The target was an HTH merR-type domain-containing protein.

Target sequence: MRLSEIKELLGQLDTIGFQLPNGELVPNHFHVTEVGKITKNFIDCGGTVRNEEVANFQLWNANDYDHRLHPEKLINIIELSEKVLGIDDLEIEVEYQGQTIEKFGLDFDGTYFTLTSKQTDCLAKDKCGIPEEKQKVKLSDINNEPCCSPDGNCC

Starting binder sequence: GELSEEEYEEVEEIAEEYGLNEYEYEVLEALAEVIYNNGYSTDFLKDVFYAMLNLYSYSEIEDIIESYGPYSEEEQIAIMIAFMKYYMQ

A model of the two together, with the target as the first chain:
């Protein structure tokens, strides 16, 4: 979800809710403690130089159980941050507290902003030096199925 | 720059007029430092602070700033940071 998309959705909402991947809700008294841009400059395992940018939101809970962040206030936070920091219409990444700071993607299900799971992976699988399928090369797996029939139907 | 004694009195009068809590008072003080250090009026401080309290859009905030004269980009950013300090609490 991009910054422009969340602002459009916020303009249609009376309240803000975030849902974790496990279905639990972030407490309604959450604060947005950071809005900014994260730049990642790295070399992947295939030797490709990569530059990635995301808009970052950080969510945090304190003991002020009556606190509520209104949609209008979050729109203003986003627009002011875009101006002050020079943030383009980037994809949003959300930080929230687990055992350490956890990172999520962001989506919307029609009721809640959903925090989506992120995975580590190799961006250059064909160049990382990891064999595609070492354990698939068995003699039984290779010779168990003929691909073609006399009518030209190959599988 | 710190506020002068006269500038603190003006800030206190604004805080009483709007019935500010301790947090809002701190934000008003930070905004007053930016505005008064650049030689701007109490009327500007009040209009900008009122816009902040009433959640004016970014476009409306810009219009207010422009109505009080030409400002550097750095001055406008300093005012916007004061708004962010209020909004993120």
């Amino acid at each position: 979800m991009r910054l422009s998309e969340i602002k459009e959705l916020l303009g249609q909402l009376d309240t803000i809710g975030f849902q974790l991947p496990n279905g639990e809700l972030v407490p309604n008294h959450f604060h947005v403690t950071e809005v900014g841009k994260i730049t990642k400059n790295f070399i992947d395992c295939g030797g490709t130089v990569r530059n990635e940018e995301v808009a970052n939101f950080q969510l945090w809970n304190a003991n002020d159980y009556d606190h509520r962040l209104h949609p209008e206030k979050l729109i203003n936070i986003i627009e002011l941050s875009e101006k002050v920091l020079g943030i383009d219409d980037l994809e949003i990444e959300v930080e929230y507290q687990g055992q350490t700071i956890e990172k999520f993607g962001l989506d919307f299900d029609g009721t809640y902003f959903t925090l989506t799971s992120k995975q580590t992976d190799c961006l250059a699988k064909d160049k990382c030096g990891i064999p595609e399928e070492k354990q698939k090369v068995k003699l039984s797996d290779i010779n168990n199925e003929p691909c073609c029939s006399p009518d030209g139907n190959c599988c | 720059g710190e506020l002068s004694e006269e500038e603190y009195e003006e800030v206190e009068e604004i805080a009483e007029e709007y019935g500010l809590n301790e947090y809002e008072y701190e934000v008003l003080e930070a905004l007053a430092e930016v505005i008064y250090n650049n030689g701007y009026s109490t009327d500007f401080l009040k209009d900008v602070f009122y816009a902040m309290l009433n959640l004016y859009s970014y476009s409306e905030i810009e219009d207010i700033i422009e109505s009080y004269g030409p400002y550097s980009e750095e001055e406008q950013i300093a005012i916007m940071i004061a708004f962010m300090k209020y909004y993120m609490q």

All structures described here, and all gains, losses and neutral effects, were computed rather than measured.

## Variant 1: F83Y+M88R

Both swaps lay in binder helix 5, where F83 grazed target L80 and M88 rested against target T33, E34 and I77. What followed was a severe impairment of predicted binding, with no reliable model of the complex. Arginine may have been costly to bury beside target I77, although its effect could not be separated from that of F83Y.

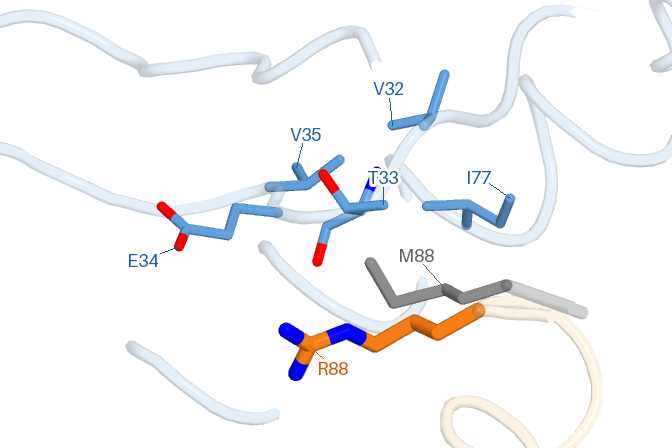
M88R laid onto the starting pose, with the old side chain in gray, the new one in orange, and target V32 to V35 and I77 in blue. These views use one predicted model apiece and draw its polar contacts as dashes; the discussion ignores those that don't recur across predictions.

## Variant 2: L55Y+Y56F

In the binder loop before helix 4, L55 leaned on target K73 and Y56 made a backbone hydrogen bond to target N76. The change computed for L55Y+Y56F was a large decrease in binding, and the binder could not be placed with confidence. Since Y56F removed only a hydroxyl, the added bulk at position 55 seemed the likelier cause.

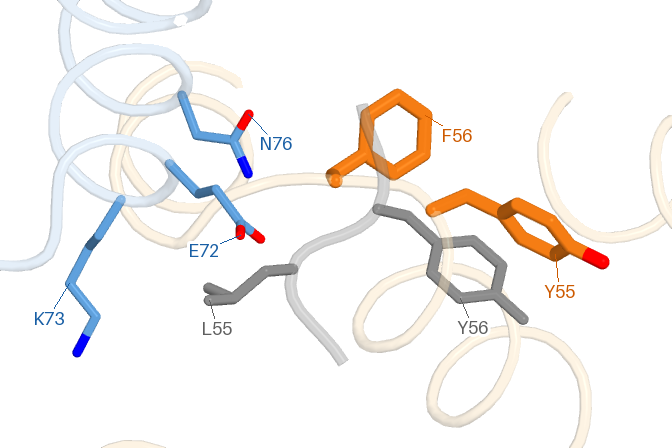
L55Y+Y56F superimposed on the starting pose, beside target E72, K73 and N76.

## Variant 3: M88F

This swap put an aromatic ring where binder M88 met target T33, E34 and I77. Recognition of the target was predicted to continue essentially unaltered, and the swap was not kept. F88 retained those contacts and reached target V32, while binder Y86 came against target K73. The site apparently accepted either hydrophobic side chain.

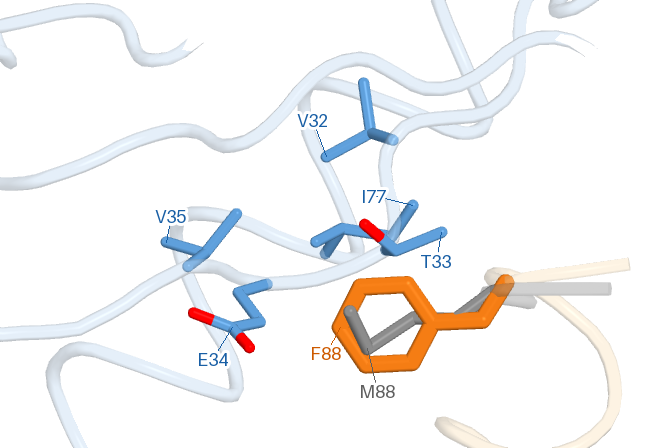
M88F with target V32 to V35 and I77.

## Variant 4: Y87H+M88T

Binder Y87 lay along a target helix, touching K73, N76, I77 and L80, while binder M88 bridged that helix and a strand. Under Y87H+M88T, modelled binding was greatly impaired, and no dependable pose emerged. Both replacements were smaller and more polar, and probably covered this largely nonpolar patch poorly.

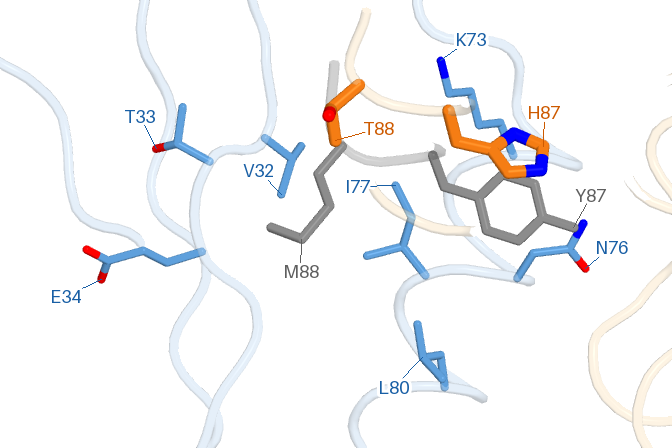
Y87H+M88T near target T33, E34, K73, N76, I77 and L80.

## Variant 5: Y56G+Y87Q

These swaps removed two binder rings, those of Y56, backbone-bonded to target N76, and Y87, which spanned the target helix from K73 to L80. Introduced into the starting design, they produced a large loss in predicted binding and left the pose uncertain. Glycine may have loosened the loop, and glutamine lacked tyrosine's broad packing face.

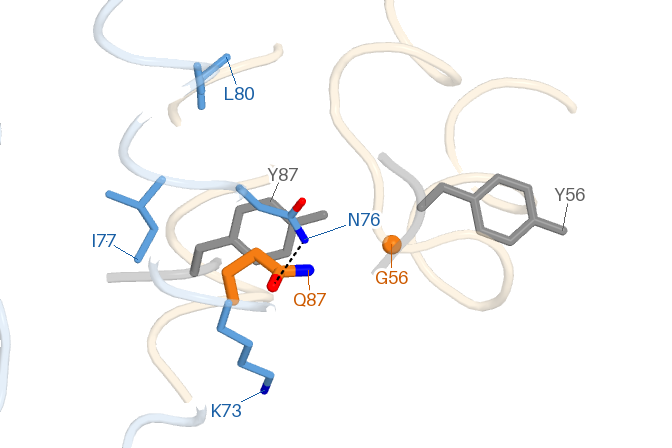
Y56G+Y87Q with target K73, N76, I77 and L80.

## Variant 6: Q89I

Q89, the binder's last residue, formed backbone hydrogen bonds to target H31 and H67. For Q89I, expected binding was lower, and no well-defined complex was obtained. A hydrophobic side chain branching close to the backbone may have suited this polar terminal site poorly.

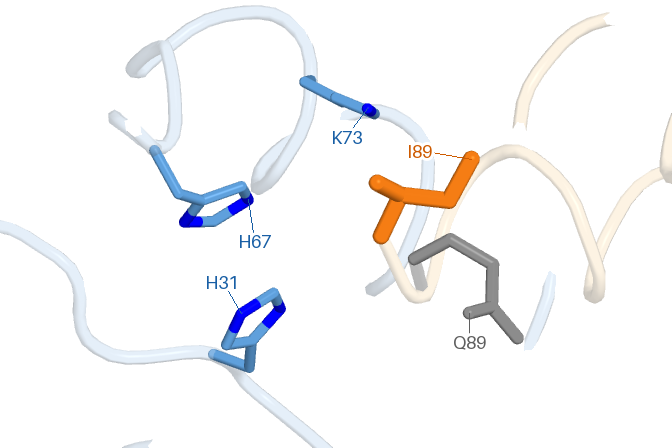
Q89I near target H31, H67 and K73.

## Variant 7: Y87L+M88F

The binder was changed at Y87 and M88, neighbours in helix 5 that both touched target I77. Impaired predicted binding followed, without a trustworthy pose. Because M88F alone had been neutral, the loss probably arose from exchanging the tyrosine for the shorter leucine.

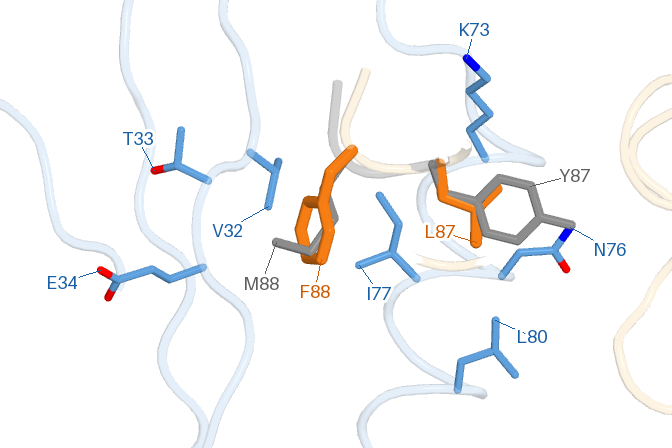
Y87L+M88F beside target V32 to E34, N76, I77 and L80.

## Variant 8: Q89R

Arginine replaced the binder's terminal glutamine, the partner of target H31 and H67. The computed change in binding was negligible, and the starting design was retained. R89 kept both backbone hydrogen bonds. Taken with Q89I, this suggested that a flexible polar side chain sufficed here, whether neutral or positively charged.

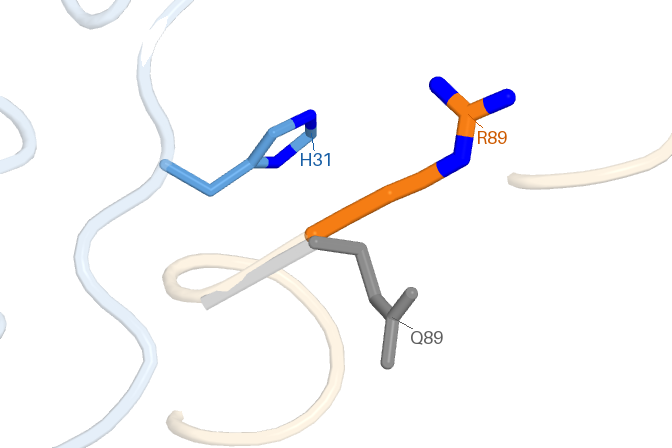
Q89R next to target H31.

## Variant 9: Y58A+M80Y

Y58, in binder helix 4, contacted target E79, L80 and K83, and M80, in helix 5, contacted target L80, K83 and V84. With Y58A+M80Y, recognition was predicted to improve, and this became the best design so far. A58 still met target E79 and K83, and Y80 kept all the partners of the methionine. A ring may have covered target L80 and V84 more effectively from position 80, with alanine making room, but neither swap was tested alone.

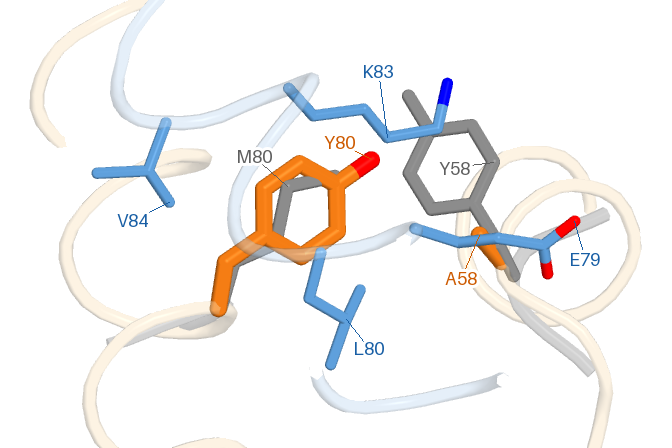
Y58A+M80Y against target E79, L80, K83 and V84.

## Variant 10: L55M+M88F

In the design now carrying Y58A+M80Y, binder L55 touched target E72 and K73, and M88 touched target T33, E34 and I77. Predicted binding under L55M+M88F was impaired. M55 kept the same partners, whereas F88 traded target T33 and E34 for V32. The earlier neutrality of M88F pointed tentatively to the more flexible methionine at position 55.

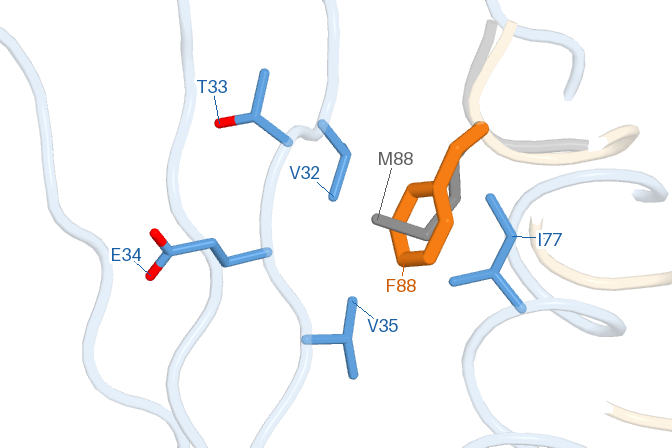
M88F alongside target V32 to V35 and I77.

## Variant 11: A58Y+Y87L

Binder A58 sat against target E79 and K83, while Y87 covered target N76, I77 and L80 and now also hydrogen-bonded to N76. Introduced into the best design so far, A58Y+Y87L produced a loss in modelled binding. L87 gave up the hydrogen bond and target L80, Y58 exchanged target E79 for L80, and the salt bridge from binder E62 to target K83 disappeared. Either swap could have contributed.

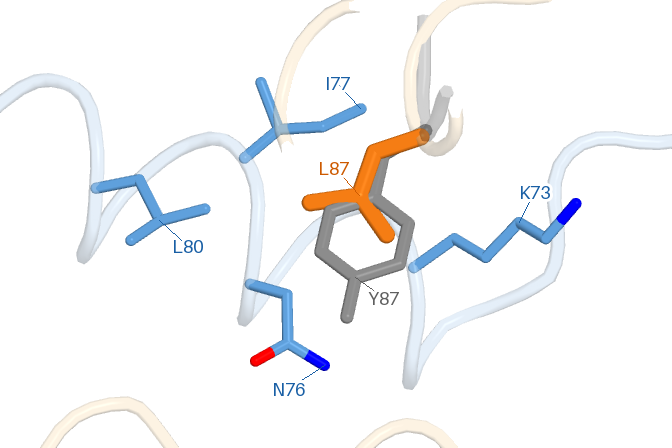
Y87L with target K73, N76, I77 and L80.

## Variant 12: Y87L

Here leucine alone replaced the binder tyrosine that lay across target N76, I77 and L80. For this single swap, predicted binding was lower. L87 touched target K73, N76 and I77 but neither reached L80 nor made the hydrogen bond, and a new contact from binder A58 to target L80 did not compensate. The tyrosine's reach, and perhaps its hydroxyl, therefore appeared to matter.

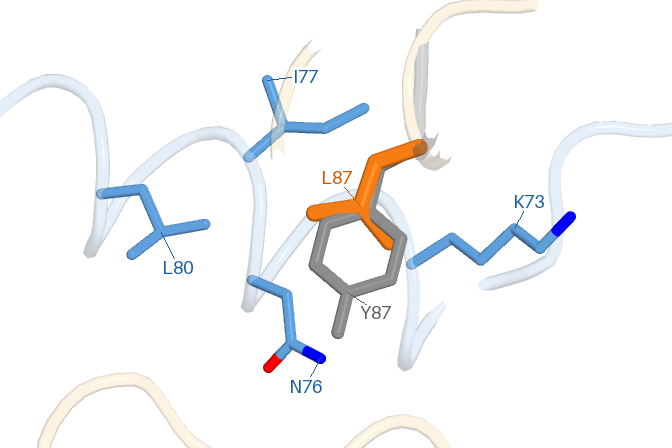
Y87L facing target K73, N76, I77 and L80.

## Variant 13: A58Y+I77E

The binder was changed at A58, next to target E79 and K83, and at its own I77, which only brushed target V84 from helix 5. What followed was weaker computed binding. Y58 added target L80 and E77 remained peripheral, but the bridge between binder E62 and target K83 was again lost. Its loss in both this variant and variant 11 suggested that a ring at position 58 disturbed the ion pair, though the new charge may also have been unfavorable.

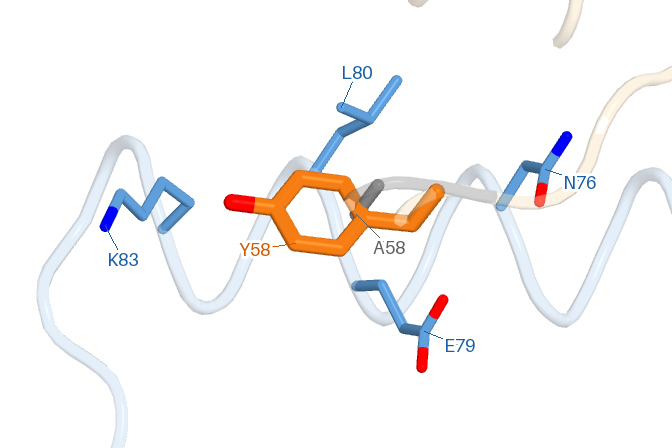
A58Y among target N76, E79, L80 and K83.

## Variant 14: S57H+M88V

Binder S57, in the loop, made only glancing contact with target N76, whereas M88 reached target T33, E34 and I77. The estimate for S57H+M88V was a steep decrease in binding, with no credible placement on the target. Valine may have been too short to span strand and helix, although the histidine could not be ruled out.

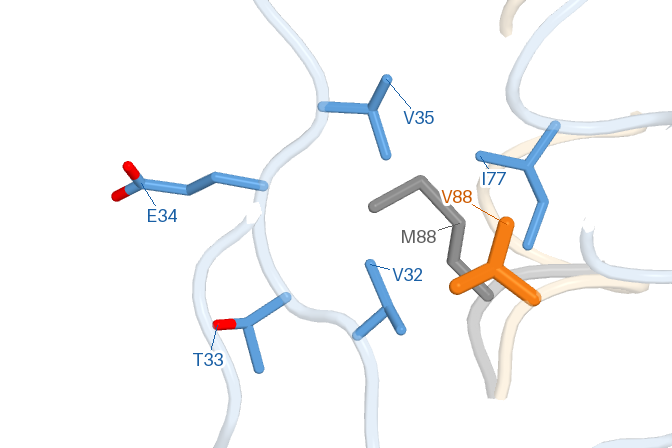
M88V near target V32 to V35 and I77.

## Variant 15: A58Y+M88I

Tyrosine replaced binder A58 beside target E79 and K83, and isoleucine replaced M88 beside target T33, E34 and I77. Recognition was expected to deteriorate sharply, and the complex could not be modelled reliably. Like threonine and valine, isoleucine branches at the beta carbon, a shape that may have fitted position 88 poorly, but each came with a second swap.

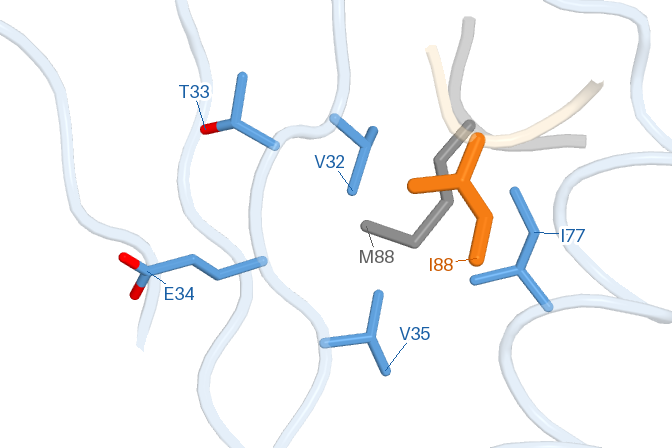
M88I with target V32 to V35 and I77.

## Variant 16: Y56A+M88F

Binder Y56 held target N76 by a backbone hydrogen bond, and M88 still lay on target T33, E34 and I77. Under Y56A+M88F, predicted binding was improved, and both swaps were carried forward. A56 preserved the bond, and F88 settled on target V32 and I77. Binder L55 gained a backbone bond to target N76 as Y87 lost its hydrogen bond there, and binder A58 and I61 took over from F83 against target L80. Trimming position 56 may have let the loop seat more closely, although the gain could be assigned only to the pair.

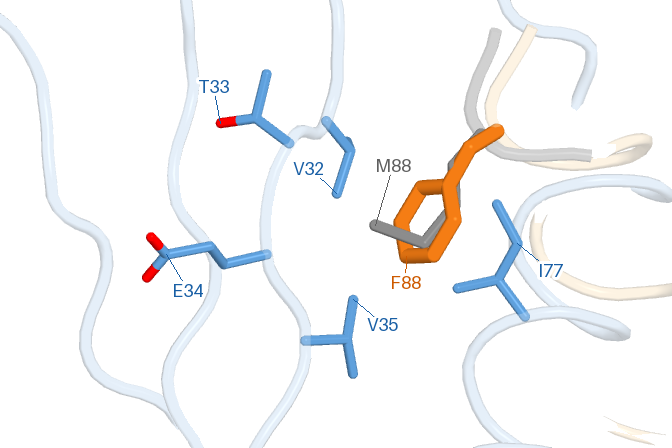
M88F beside target V32 to V35 and I77.

## Variant 17: F83M

By this stage F83, in binder helix 5, scarcely reached target L80. Introduced into the best design so far, F83M produced a gain in computed binding and was kept. M83 was equally marginal, but binder M84 gained target I77 and Y86 gained target K73, while the contacts newly made by binder L55, A58 and I61 were lost. Methionine may have allowed the helix to shift, though the contacts did not clearly explain the gain.

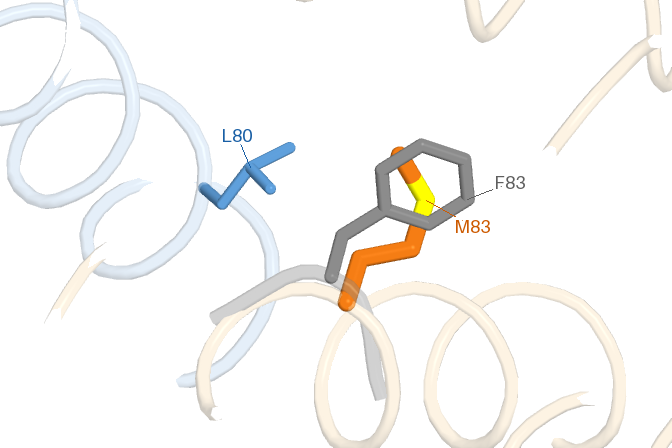
F83M next to target L80.

## Variant 18: L55S+Y80L

Binder L55 rested on target E72 and K73, and Y80 on target L80, K83 and V84. For L55S+Y80L, predicted binding was far lower. S55 made no persistent contact, whereas the new leucine kept the partners of Y80. Binder M84 lost target S81, and A58 gained target L80 and a backbone bond to N76. Lost packing in the loop was the most visible explanation, although the smaller side chain at position 80 may have added to the cost.

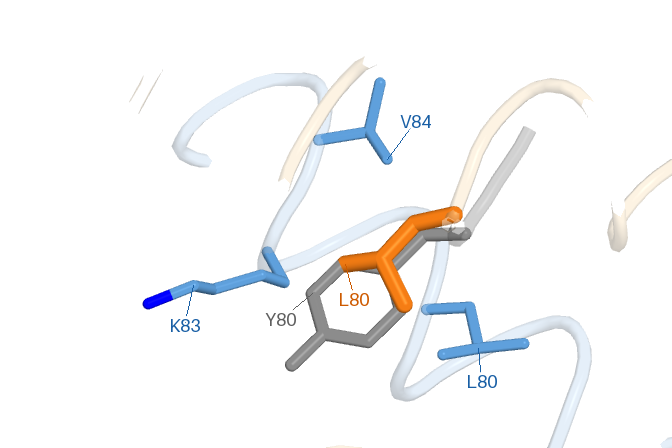
Binder Y80L against target L80, K83 and V84.

## The resulting design and the target's preferences

The best design overall was variant 17, which combined Y56A+Y58A+M80Y+F83M+M88F. It had a confidently modelled interface and was predicted to bind far better than the starting design.

Final binder sequence: GELSEEEYEEVEEIAEEYGLNEYEYEVLEALAEVIYNNGYSTDFLKDVFYAMLNLASASEIEDIIESYGPYSEEEQIAIYIAMMKYYFQ

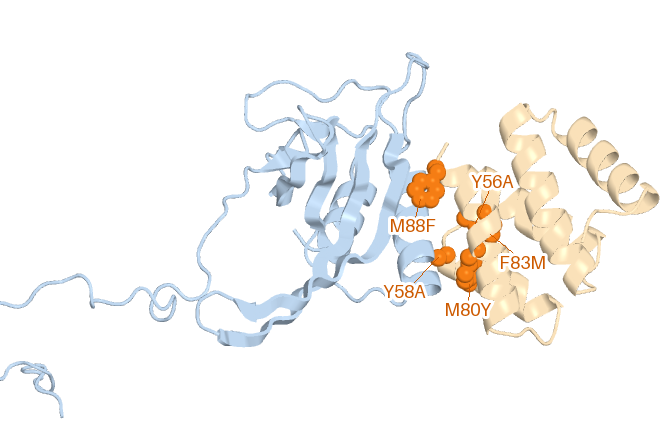
The final complex, with the target in pale blue, the binder in pale orange, and side chains that differ from the start as orange spheres.

The predictions favored a binder whose helix 5 laid large hydrophobic side chains along the target helix from K73 to V84. Binder Y80 covered target L80, K83 and V84, M84 met target I77, L80 and S81, and Y87 stretched from target K73 to L80, a role that leucine filled less well. Binder position 88, between target I77 and the adjacent strand, accepted methionine or phenylalanine. Variants with arginine or a beta-branched residue there fared far worse, though always alongside another swap. At binder position 83, on the margin of the interface, methionine was preferred to phenylalanine.

Around this core, the favored designs kept binder L55 against target E72 and K73, and every pair of swaps that replaced it fared worse. Alanine sufficed at binder position 56, where the bond to target N76 needed no ring, and was favored at position 58 once Y80 was present, possibly because it spared the salt bridge from binder E62 to target K83. At the binder's terminus, which made a backbone bond to target H67, the predictions favored a flexible polar residue such as glutamine or arginine over isoleucine.